Designing a minibinder against HypA

The binder covers a surface of the bacterial hydrogenase maturation factor HypA made up of a beta strand, the helix beside it and part of a proline-rich tail. The binder has 82 residues, with four strands followed by two helices.

Target sequence: MHELSIANRIVELVAEHVREAGAARATAVTVRIGGLSCVHEDALRFSFDLVREGTPLADATLQIVSVPVTIWCGPCGREVALPGIQKFACPACGTPSGDIRAGRELDLESIELESIELGEDAAAGAVPRPPSRIPLPPAP

Starting binder: QKRIKLYEFRKNGIDKEIYLEKSKNNRLYIAYYIFEKKRRRYHIFLGSRESYERSLRSEGFSDEIIDYIMREYDRNKEKLLQ

In silico complex, binder last:
């Protein structure tokens, strides 16, 4: 199943980040899905629920952000979102366009990880946090 | 070199740091390190330059600070991809 393969990839990548950061678990995973993707949200959620068991994502929330299809409209000089995929034309001026700028997304946009307790060992695989004494850099 | 600090700040009494990092698969990402009293949280953005800029806007930074951080991102990404 296409969505099962995607879910396995998500779990694999997130688990790698959990280990690299020295985190205890993932708490949230955000995926972007474009209107022109071949991914069905319900099937992805089902697949994610199956594959997350026994992993650091066992309790993670899957967040799916739908990305509307957008085209470039030359006459309007901007990107415009389509109300659907039945017609690829600017909804403001009617000009047809095949210049698709968004809508094919299938991206792992973000993950949220946590350690159980802030201590020396909890951050062993992550960037150490000494107390910062360095002022924030000014804008160049 | 596997990560470069781009910025650090404090919000609502919580220290945060923003890094440009490289995964074992050579994919670049932005990571927020969030230093709470009882735990450490990480919020990792794996998308594009536009996705990174959006995360900064959601944090509430001024355009000037966002421009600074995005210039640091642009300047340092080639170091990590070498």
């Amino acid at each position: 199943m296409h969505e099962l393969s995607i879910a396995n990839r998500i779990v694999e990548l997130v688990a790698e980040h959990v280990r690299e950061a020295g985190a205890a678990r993932a708490t949230a995973v955000t995926v972007r899905i474009g209107g022109l993707s071949c991914v069905h949200e319900d099937a992805l959620r089902f697949s994610f629920d199956l594959v997350r068991e026994g992993t650091p994502l066992a309790d993670a929330t899957l967040q799916i952000v739908s990305v509307p299809v957008t085209i470039w409209c030359g006459p309007c000089g901007r990107e415009v979102a389509l109300p659907g995929i039945q017609k690829f034309a600017c909804p403001a001026c009617g000009t047809p366009s095949g210049d698709i700028r968004a809508g094919r997304e299938l991206d792992l946009e973000s993950i949220e990880l946590e350690s159980i307790e802030l201590g020396e060992d909890a951050a062993a695989g992550a960037v150490p946090r000494p107390p910062s004494r360095i002022p924030l850099p000014p804008a160049p | 070199q596997k990560r470069i600090k781009l910025y650090e700040f404090r919000k609502n009494g919580i220290d945060k740091e923003i890094y440009l990092e490289k995964s074992k698969n050579n994919r670049l990402y932005i990571a927020y390190y969030i230093f709470e009293k009882k735990r450490r949280r990480y919020h990792i953005f794996l998308g594009s330059r536009e996705s990174y800029e959006r995360s900064l806007r959601s944090e509430g930074f001024s355009d000037e600070i966002i421009d600074y951080i995005m210039r640091e991102y642009d300047r340092n990404k080639e170091k990590l991809l070498q």

All structures and effects described here come from computer prediction, and none has been measured. Each trial mutates the reference, meaning the best design so far, and is compared with it. Mutations are always in the binder.

Trial 1. What does E17R do in the binder's second strand? Result: predicted binding is weaker, and the starting design remains the reference. Binder E17 forms a salt bridge with target R129, whereas the variant cannot be placed with confidence. Arginine would set one positive charge against another, a likely reason for the loss.

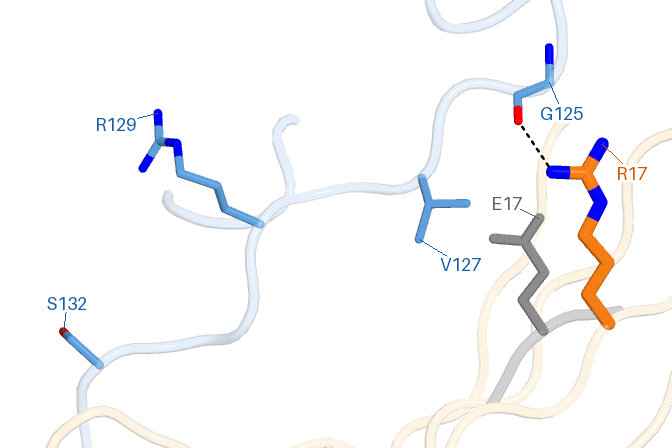
Binder mutation E17R near target V127, R129 and S132, with the old side chain gray, the new one orange and target residues blue. Throughout, dashed lines are the polar contacts of just the one model drawn; a bond that most other predictions lack is treated as absent in the text.

Trial 2. How does R39K, in the fourth strand, fare? Result: it weakens predicted binding. Binder R39 makes a salt bridge with target E114, and with lysine the binder's position becomes uncertain. The charge is unchanged, so arginine's longer reach and broader hydrogen-bonding group may matter here.

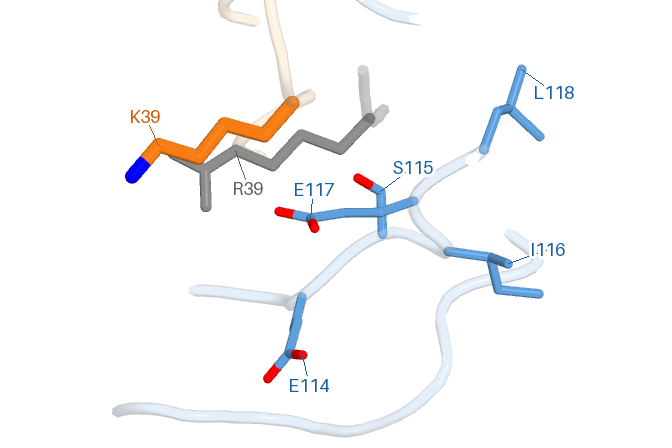
R39K beside target residues E114 to L118.

Trial 3. What happens with E17Q? Result: predicted binding is weaker, and no reliable complex emerges. Glutamine has about the shape of glutamate but cannot form its salt bridge with target R129. Together with trial 1, this suggests that the starting design relies on the negative charge.

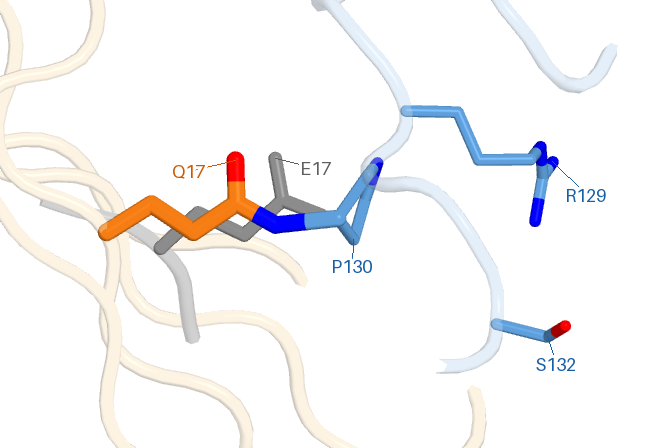
E17Q near target R129, P130 and S132.

Trial 4. What do R3K and R27L do together, in the first and third strands? Result: the pair gives weaker predicted binding. Binder R3 rests against target V127, while R27 has no consistent partner. The variant's placement is too uncertain to show new contacts, and either mutation could be responsible.

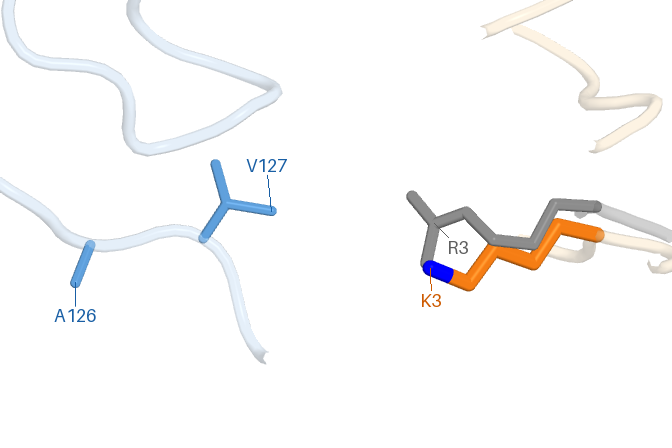
R3K near target A126 and V127.

Trial 5. What is the effect of K37M, in the loop before the fourth strand? Result: predicted binding is about the same, so the reference stays. Neither side chain keeps contact with the target. Elsewhere, binder K24 trades packing against target E20 for a hydrogen bond, F45 meets target E109, and R54 loses its salt bridge to E109. These changes may offset one another.

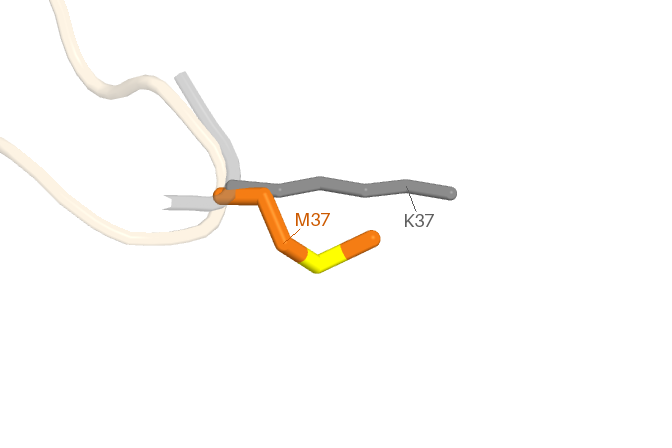
K37M, with no target residue close enough to be drawn.

Trial 6. How do R41K, in the fourth strand, and L46F, just beyond it, fare together? Result: predicted binding is much stronger, and this variant becomes the reference. Binder L46 packs against target L108 and shares a backbone hydrogen bond with E109. F46 keeps both and spreads across target H17, E109, S110 and I111. K41 gives up the arginine's salt bridge with target E112 and only grazes L113. As the binder shifts, its D15, Y33 and I44 lose their respective contacts with target R129, V127 and L113. An aromatic ring filling the space between helix and strand is a plausible source of the gain, but neither mutation is tested alone.

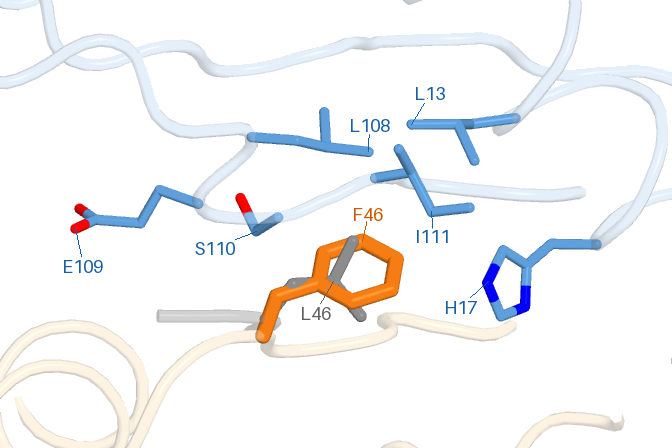
L46F among target L13, H17 and L108 to I111.

Trial 7. What follows from F45Y in the fourth strand with R54H in the first helix? Result: predicted binding is much weaker. Binder F45 lies against target S110, and R54 forms a salt bridge with target E109 while packing against the like-charged R32. The variant has no dependable placement. Shorter, mostly neutral histidine probably cannot keep the bridge, though the tyrosine hydroxyl may also interfere.

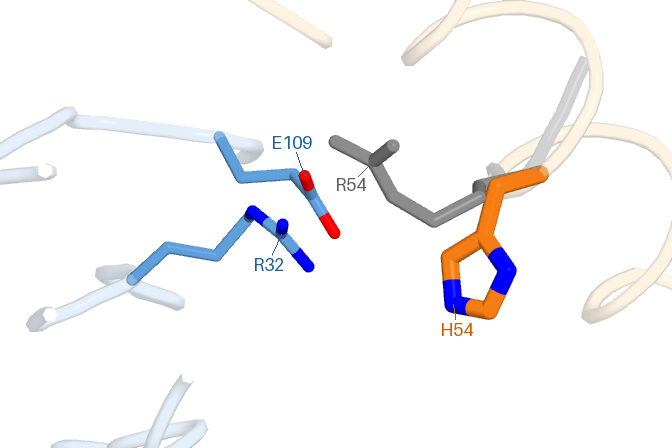
R54H near target R32 and E109, with the variant laid onto the earlier design's pose.

Trial 8. What do S23K in the second strand and R71Q in the second helix bring? Result: they weaken predicted binding. Binder S23 only brushes target H17 and E20, whereas K23 packs against H17. The binder shifts, and its Y29 and I44 both lose H17, so the long lysine may displace more useful contacts. Position 71 has no steady partner in either form, but an indirect effect remains possible.

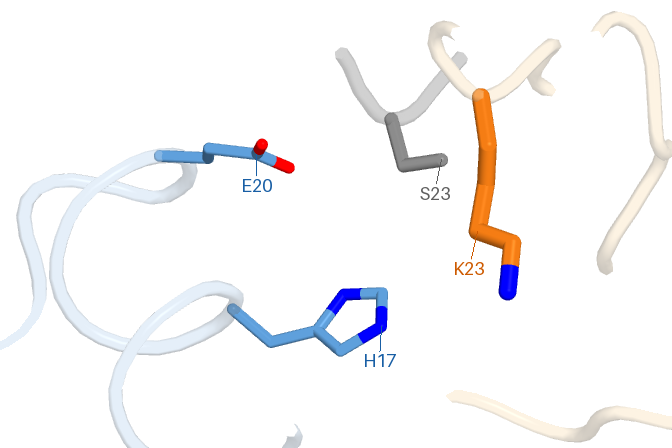
S23K beside target H17 and E20.

Trial 9. How does K41Y compare? Result: predicted binding is essentially unchanged, and K41 stays. The lysine's glancing contact with target L113 gives way to tyrosine packing against E114, with a shift in pose. This position appears to tolerate quite different side chains.

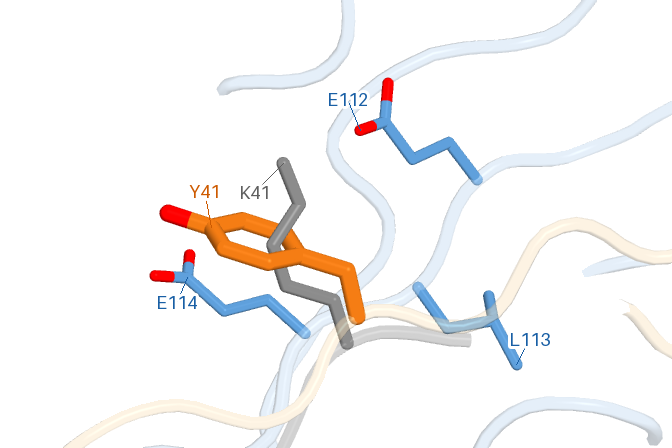
K41Y beside target E112, L113 and E114.

Trial 10. What does F35W do in the third strand? Result: predicted binding becomes much weaker. In the reference, binder F35 has no lasting target contact. Tryptophan packs against target V127 and P130 and hydrogen-bonds to the backbone of P128, but the binder moves and its Y29 leaves target H17. Engaging the tail may come at the cost of a better fit elsewhere.

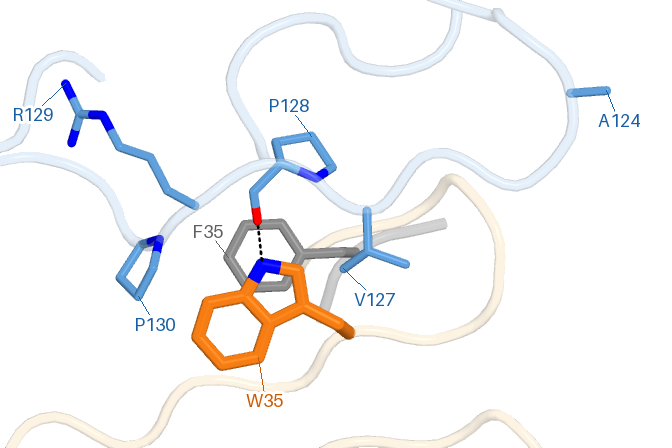
F35W near target A124 and V127 to P130.

Trial 11. What comes of H43D, in the fourth strand? Result: much weaker predicted binding. Binder H43 packs against target E112, and the aspartate variant finds no convincing position. Removing the ring and putting a negative charge beside that glutamate probably exchanges packing for repulsion.

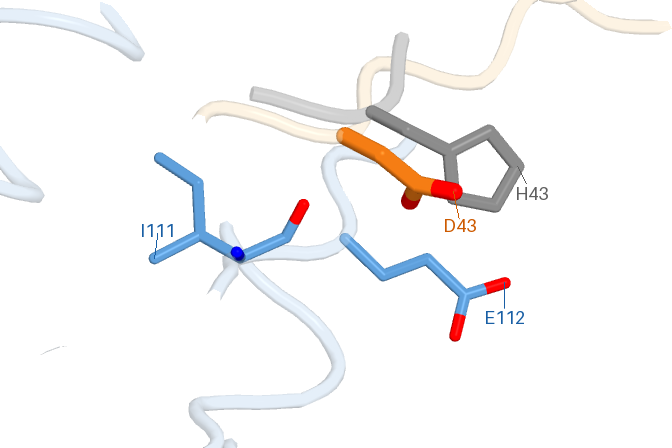
H43D beside target I111 and E112.

Trial 12. How do the neighboring mutations F45H and F46W fare? Result: predicted binding is much weaker. Binder H45 keeps the contact with target S110 and adds E109, while W46 retains all the phenylalanine's partners and adds target P138. The binder nevertheless adopts a different pose. Tryptophan may be too bulky or histidine too polar, and the contacts do not settle which.

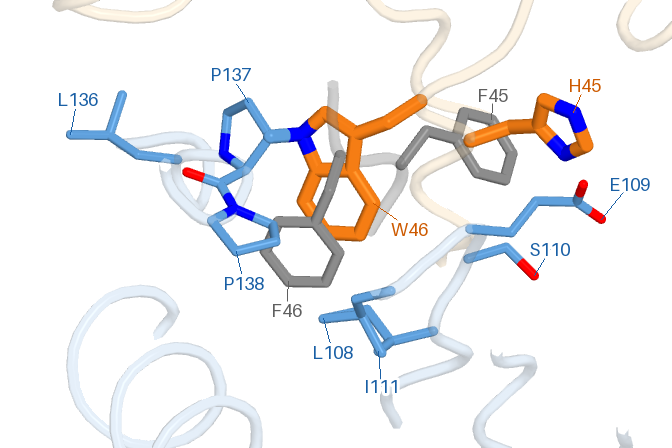
F45H and F46W near target L108 to I111 and L136 to P138.

Trial 13. What about the loop mutations K38N and F46A? Result: they leave predicted binding much weaker, with no trustworthy pose. Binder K38 has only a marginal contact with target I116, whereas F46 covers target H17 and L108 to I111. Alanine cannot fill that space, making it the likelier cause, although K38N may contribute.

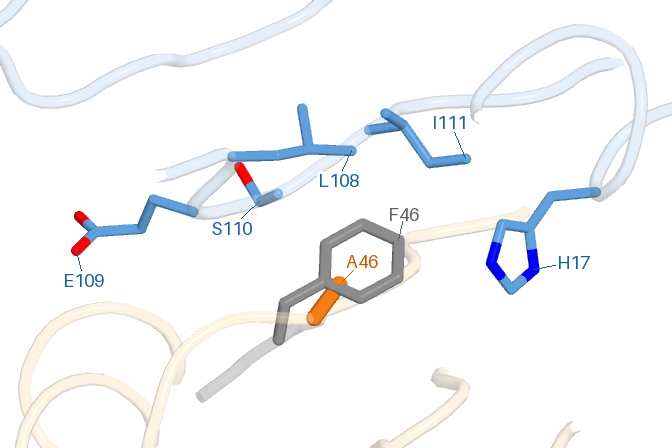
F46A near target H17 and L108 to I111, with the variant laid onto the earlier design's pose.

Trial 14. What happens when Y29E, in the third strand, is combined with R71F? Result: predicted binding is much weaker. Binder Y29 packs against target H17, a contact that glutamate does not keep, and neither residue at position 71 holds a target contact. The binder shifts and its K24 gains a salt bridge with target E20. Losing the ring against H17 may outweigh this, though R71F could also be costly.

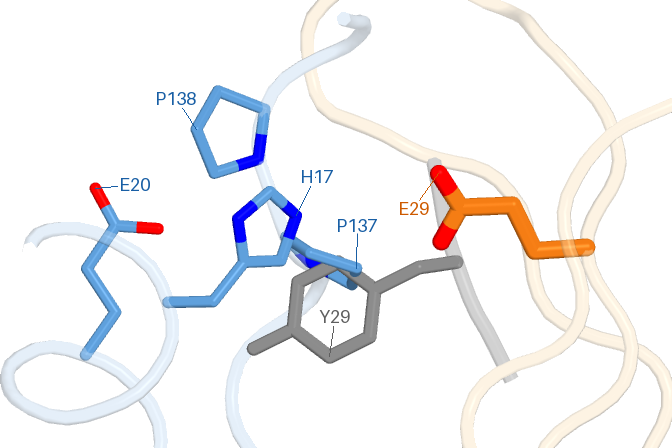
Y29E near target H17, E20, P137 and P138.

Trial 15. What is the effect of D15E, in the second strand? Result: it makes predicted binding much weaker. Neither D15 in the reference nor its longer replacement touches the target consistently, yet the pose shifts. The contacts do not explain this outcome.

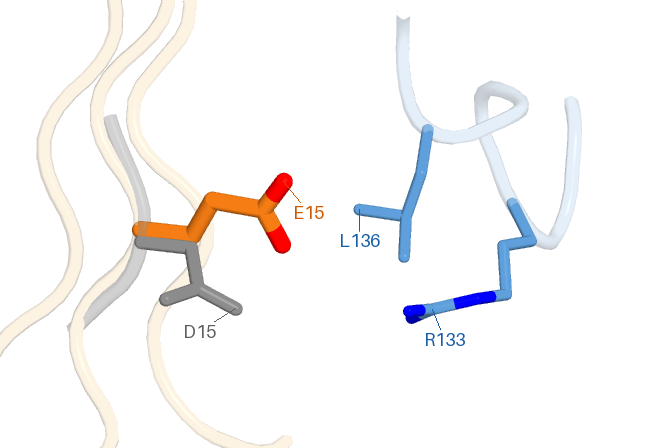
D15E near target R133 and L136, with the old binder laid onto the new pose.

Trial 16. How does Y29F fare with Y68H, in the second helix? Result: the pair has weaker predicted binding. Binder F29 still packs against target H17, while H68 loses the tyrosine's faint contact with target P137, and the binder moves. Either that loss or the missing hydroxyl at position 29 could matter.

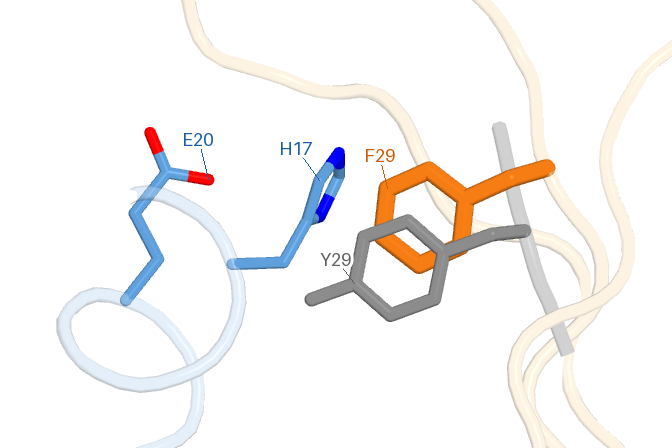
Y29F beside target H17 and E20.

Trial 17. What do Y7L, in the first strand, and R54H do together? Result: predicted binding is much weaker. Binder L7 keeps the tyrosine's contact with target P137 and adds L136. In a different pose, H54 leaves target R32 and E109 to pack and hydrogen-bond along R101 to E105. Trial 7 shares R54H, which suggests that the arginine helps position the binder, although neither trial isolates it.

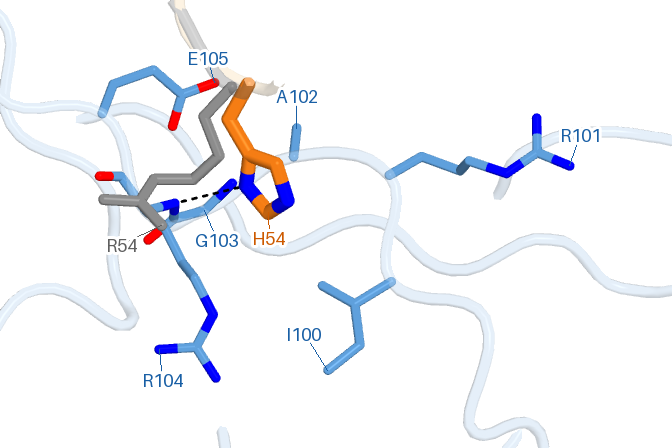
R54H near target I100 to E105, with the old binder laid onto the new pose.

Trial 18. What does Y42Q do in the fourth strand? Result: predicted binding is stronger, and the mutation joins the reference. Like tyrosine, glutamine packs against target L113 and shares a backbone hydrogen bond with it. The binder shifts, and its R40 gains hydrogen bonds to target S115 and to the backbone of A21 and G22. The slimmer side chain may give R40 room to settle.

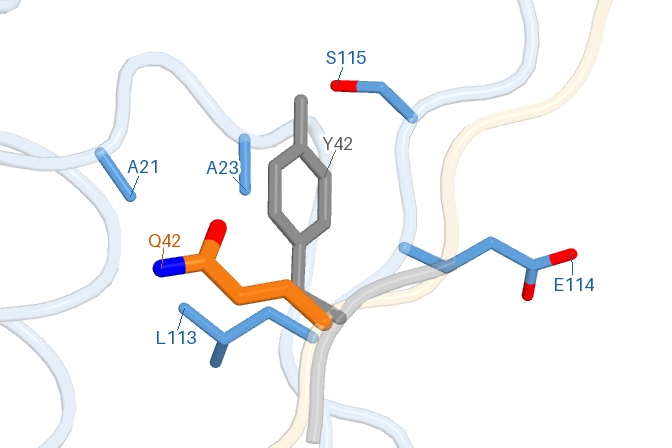
Y42Q among target A21, A23 and L113 to S115.

Trial 19. How does N25R, in the loop after the second strand, fare? Result: it strengthens predicted binding and is carried forward. Binder N25 has no regular partner, whereas arginine packs against target E16 and forms a salt bridge with it, apparently outweighing the nearby positive charge of target R9. Binder R39 and I44 gain packing against target E114 and L113, respectively. Meanwhile, R40 loses its bond to target G22, Q42 its packing against L113, and K41 a salt bridge with E112 present in the latest reference.

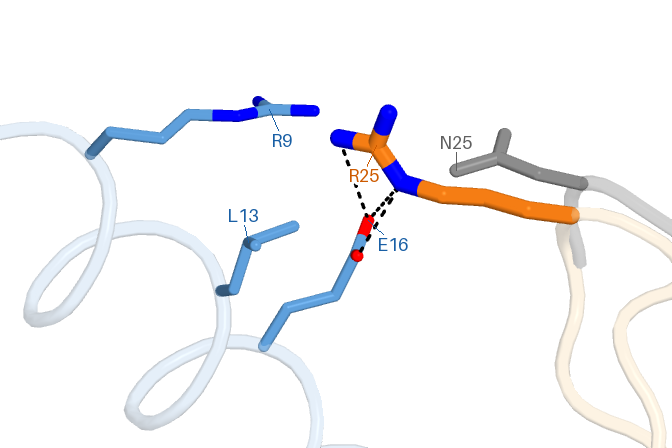
N25R near target R9, L13 and E16.

The best design carries N25R, R41K, Y42Q and L46F. Its modelled interface is confident, and its predicted binding is much stronger than that of the starting design.

Final binder: QKRIKLYEFRKNGIDKEIYLEKSKRNRLYIAYYIFEKKRRKQHIFFGSRESYERSLRSEGFSDEIIDYIMREYDRNKEKLLQ

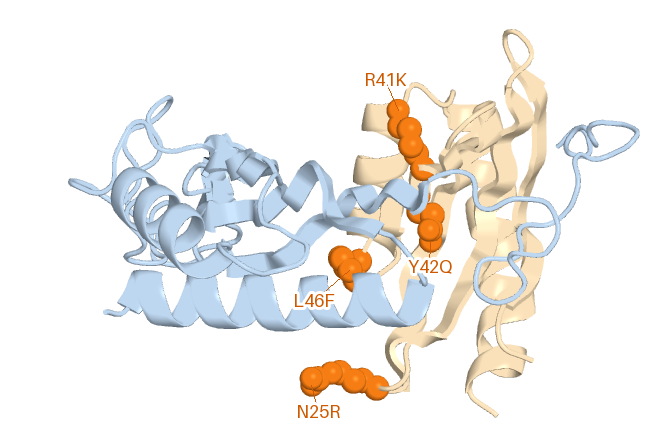
The final complex, with the target pale blue, the binder pale orange and side chains that differ from the start as orange spheres.

What does HypA want from a binder? The predictions favor a strand running alongside the target's own, with binder positions 38, 40, 42, 44 and 46 making backbone hydrogen bonds to target E117, S115, L113, I111 and E109, respectively. On the binder, they favor phenylalanine at 46 between helix and strand, isoleucine at 44 against target I111 and L113, and tyrosine at 29 against target H17. Glutamine is preferred to tyrosine at 42, with R40 nearby bonding to target S115.

The target's glutamates appear to suit arginine, with binder R25 meeting E16, R39 meeting E114 and R54 meeting E109. Binder H43 lies against target E112, while position 41 accepts lysine or tyrosine.

The predictions argue against aspartate at binder position 43, tryptophan at 35, glutamate at 15 and, in the starting design, lysine at 39 or loss of the negative charge at 17. Replacing F46, R54 or Y29 also looks unfavorable, though that evidence comes only from paired mutations. Extra contacts, particularly with the tail, are no guarantee of stronger predicted binding when the binder moves as it makes them.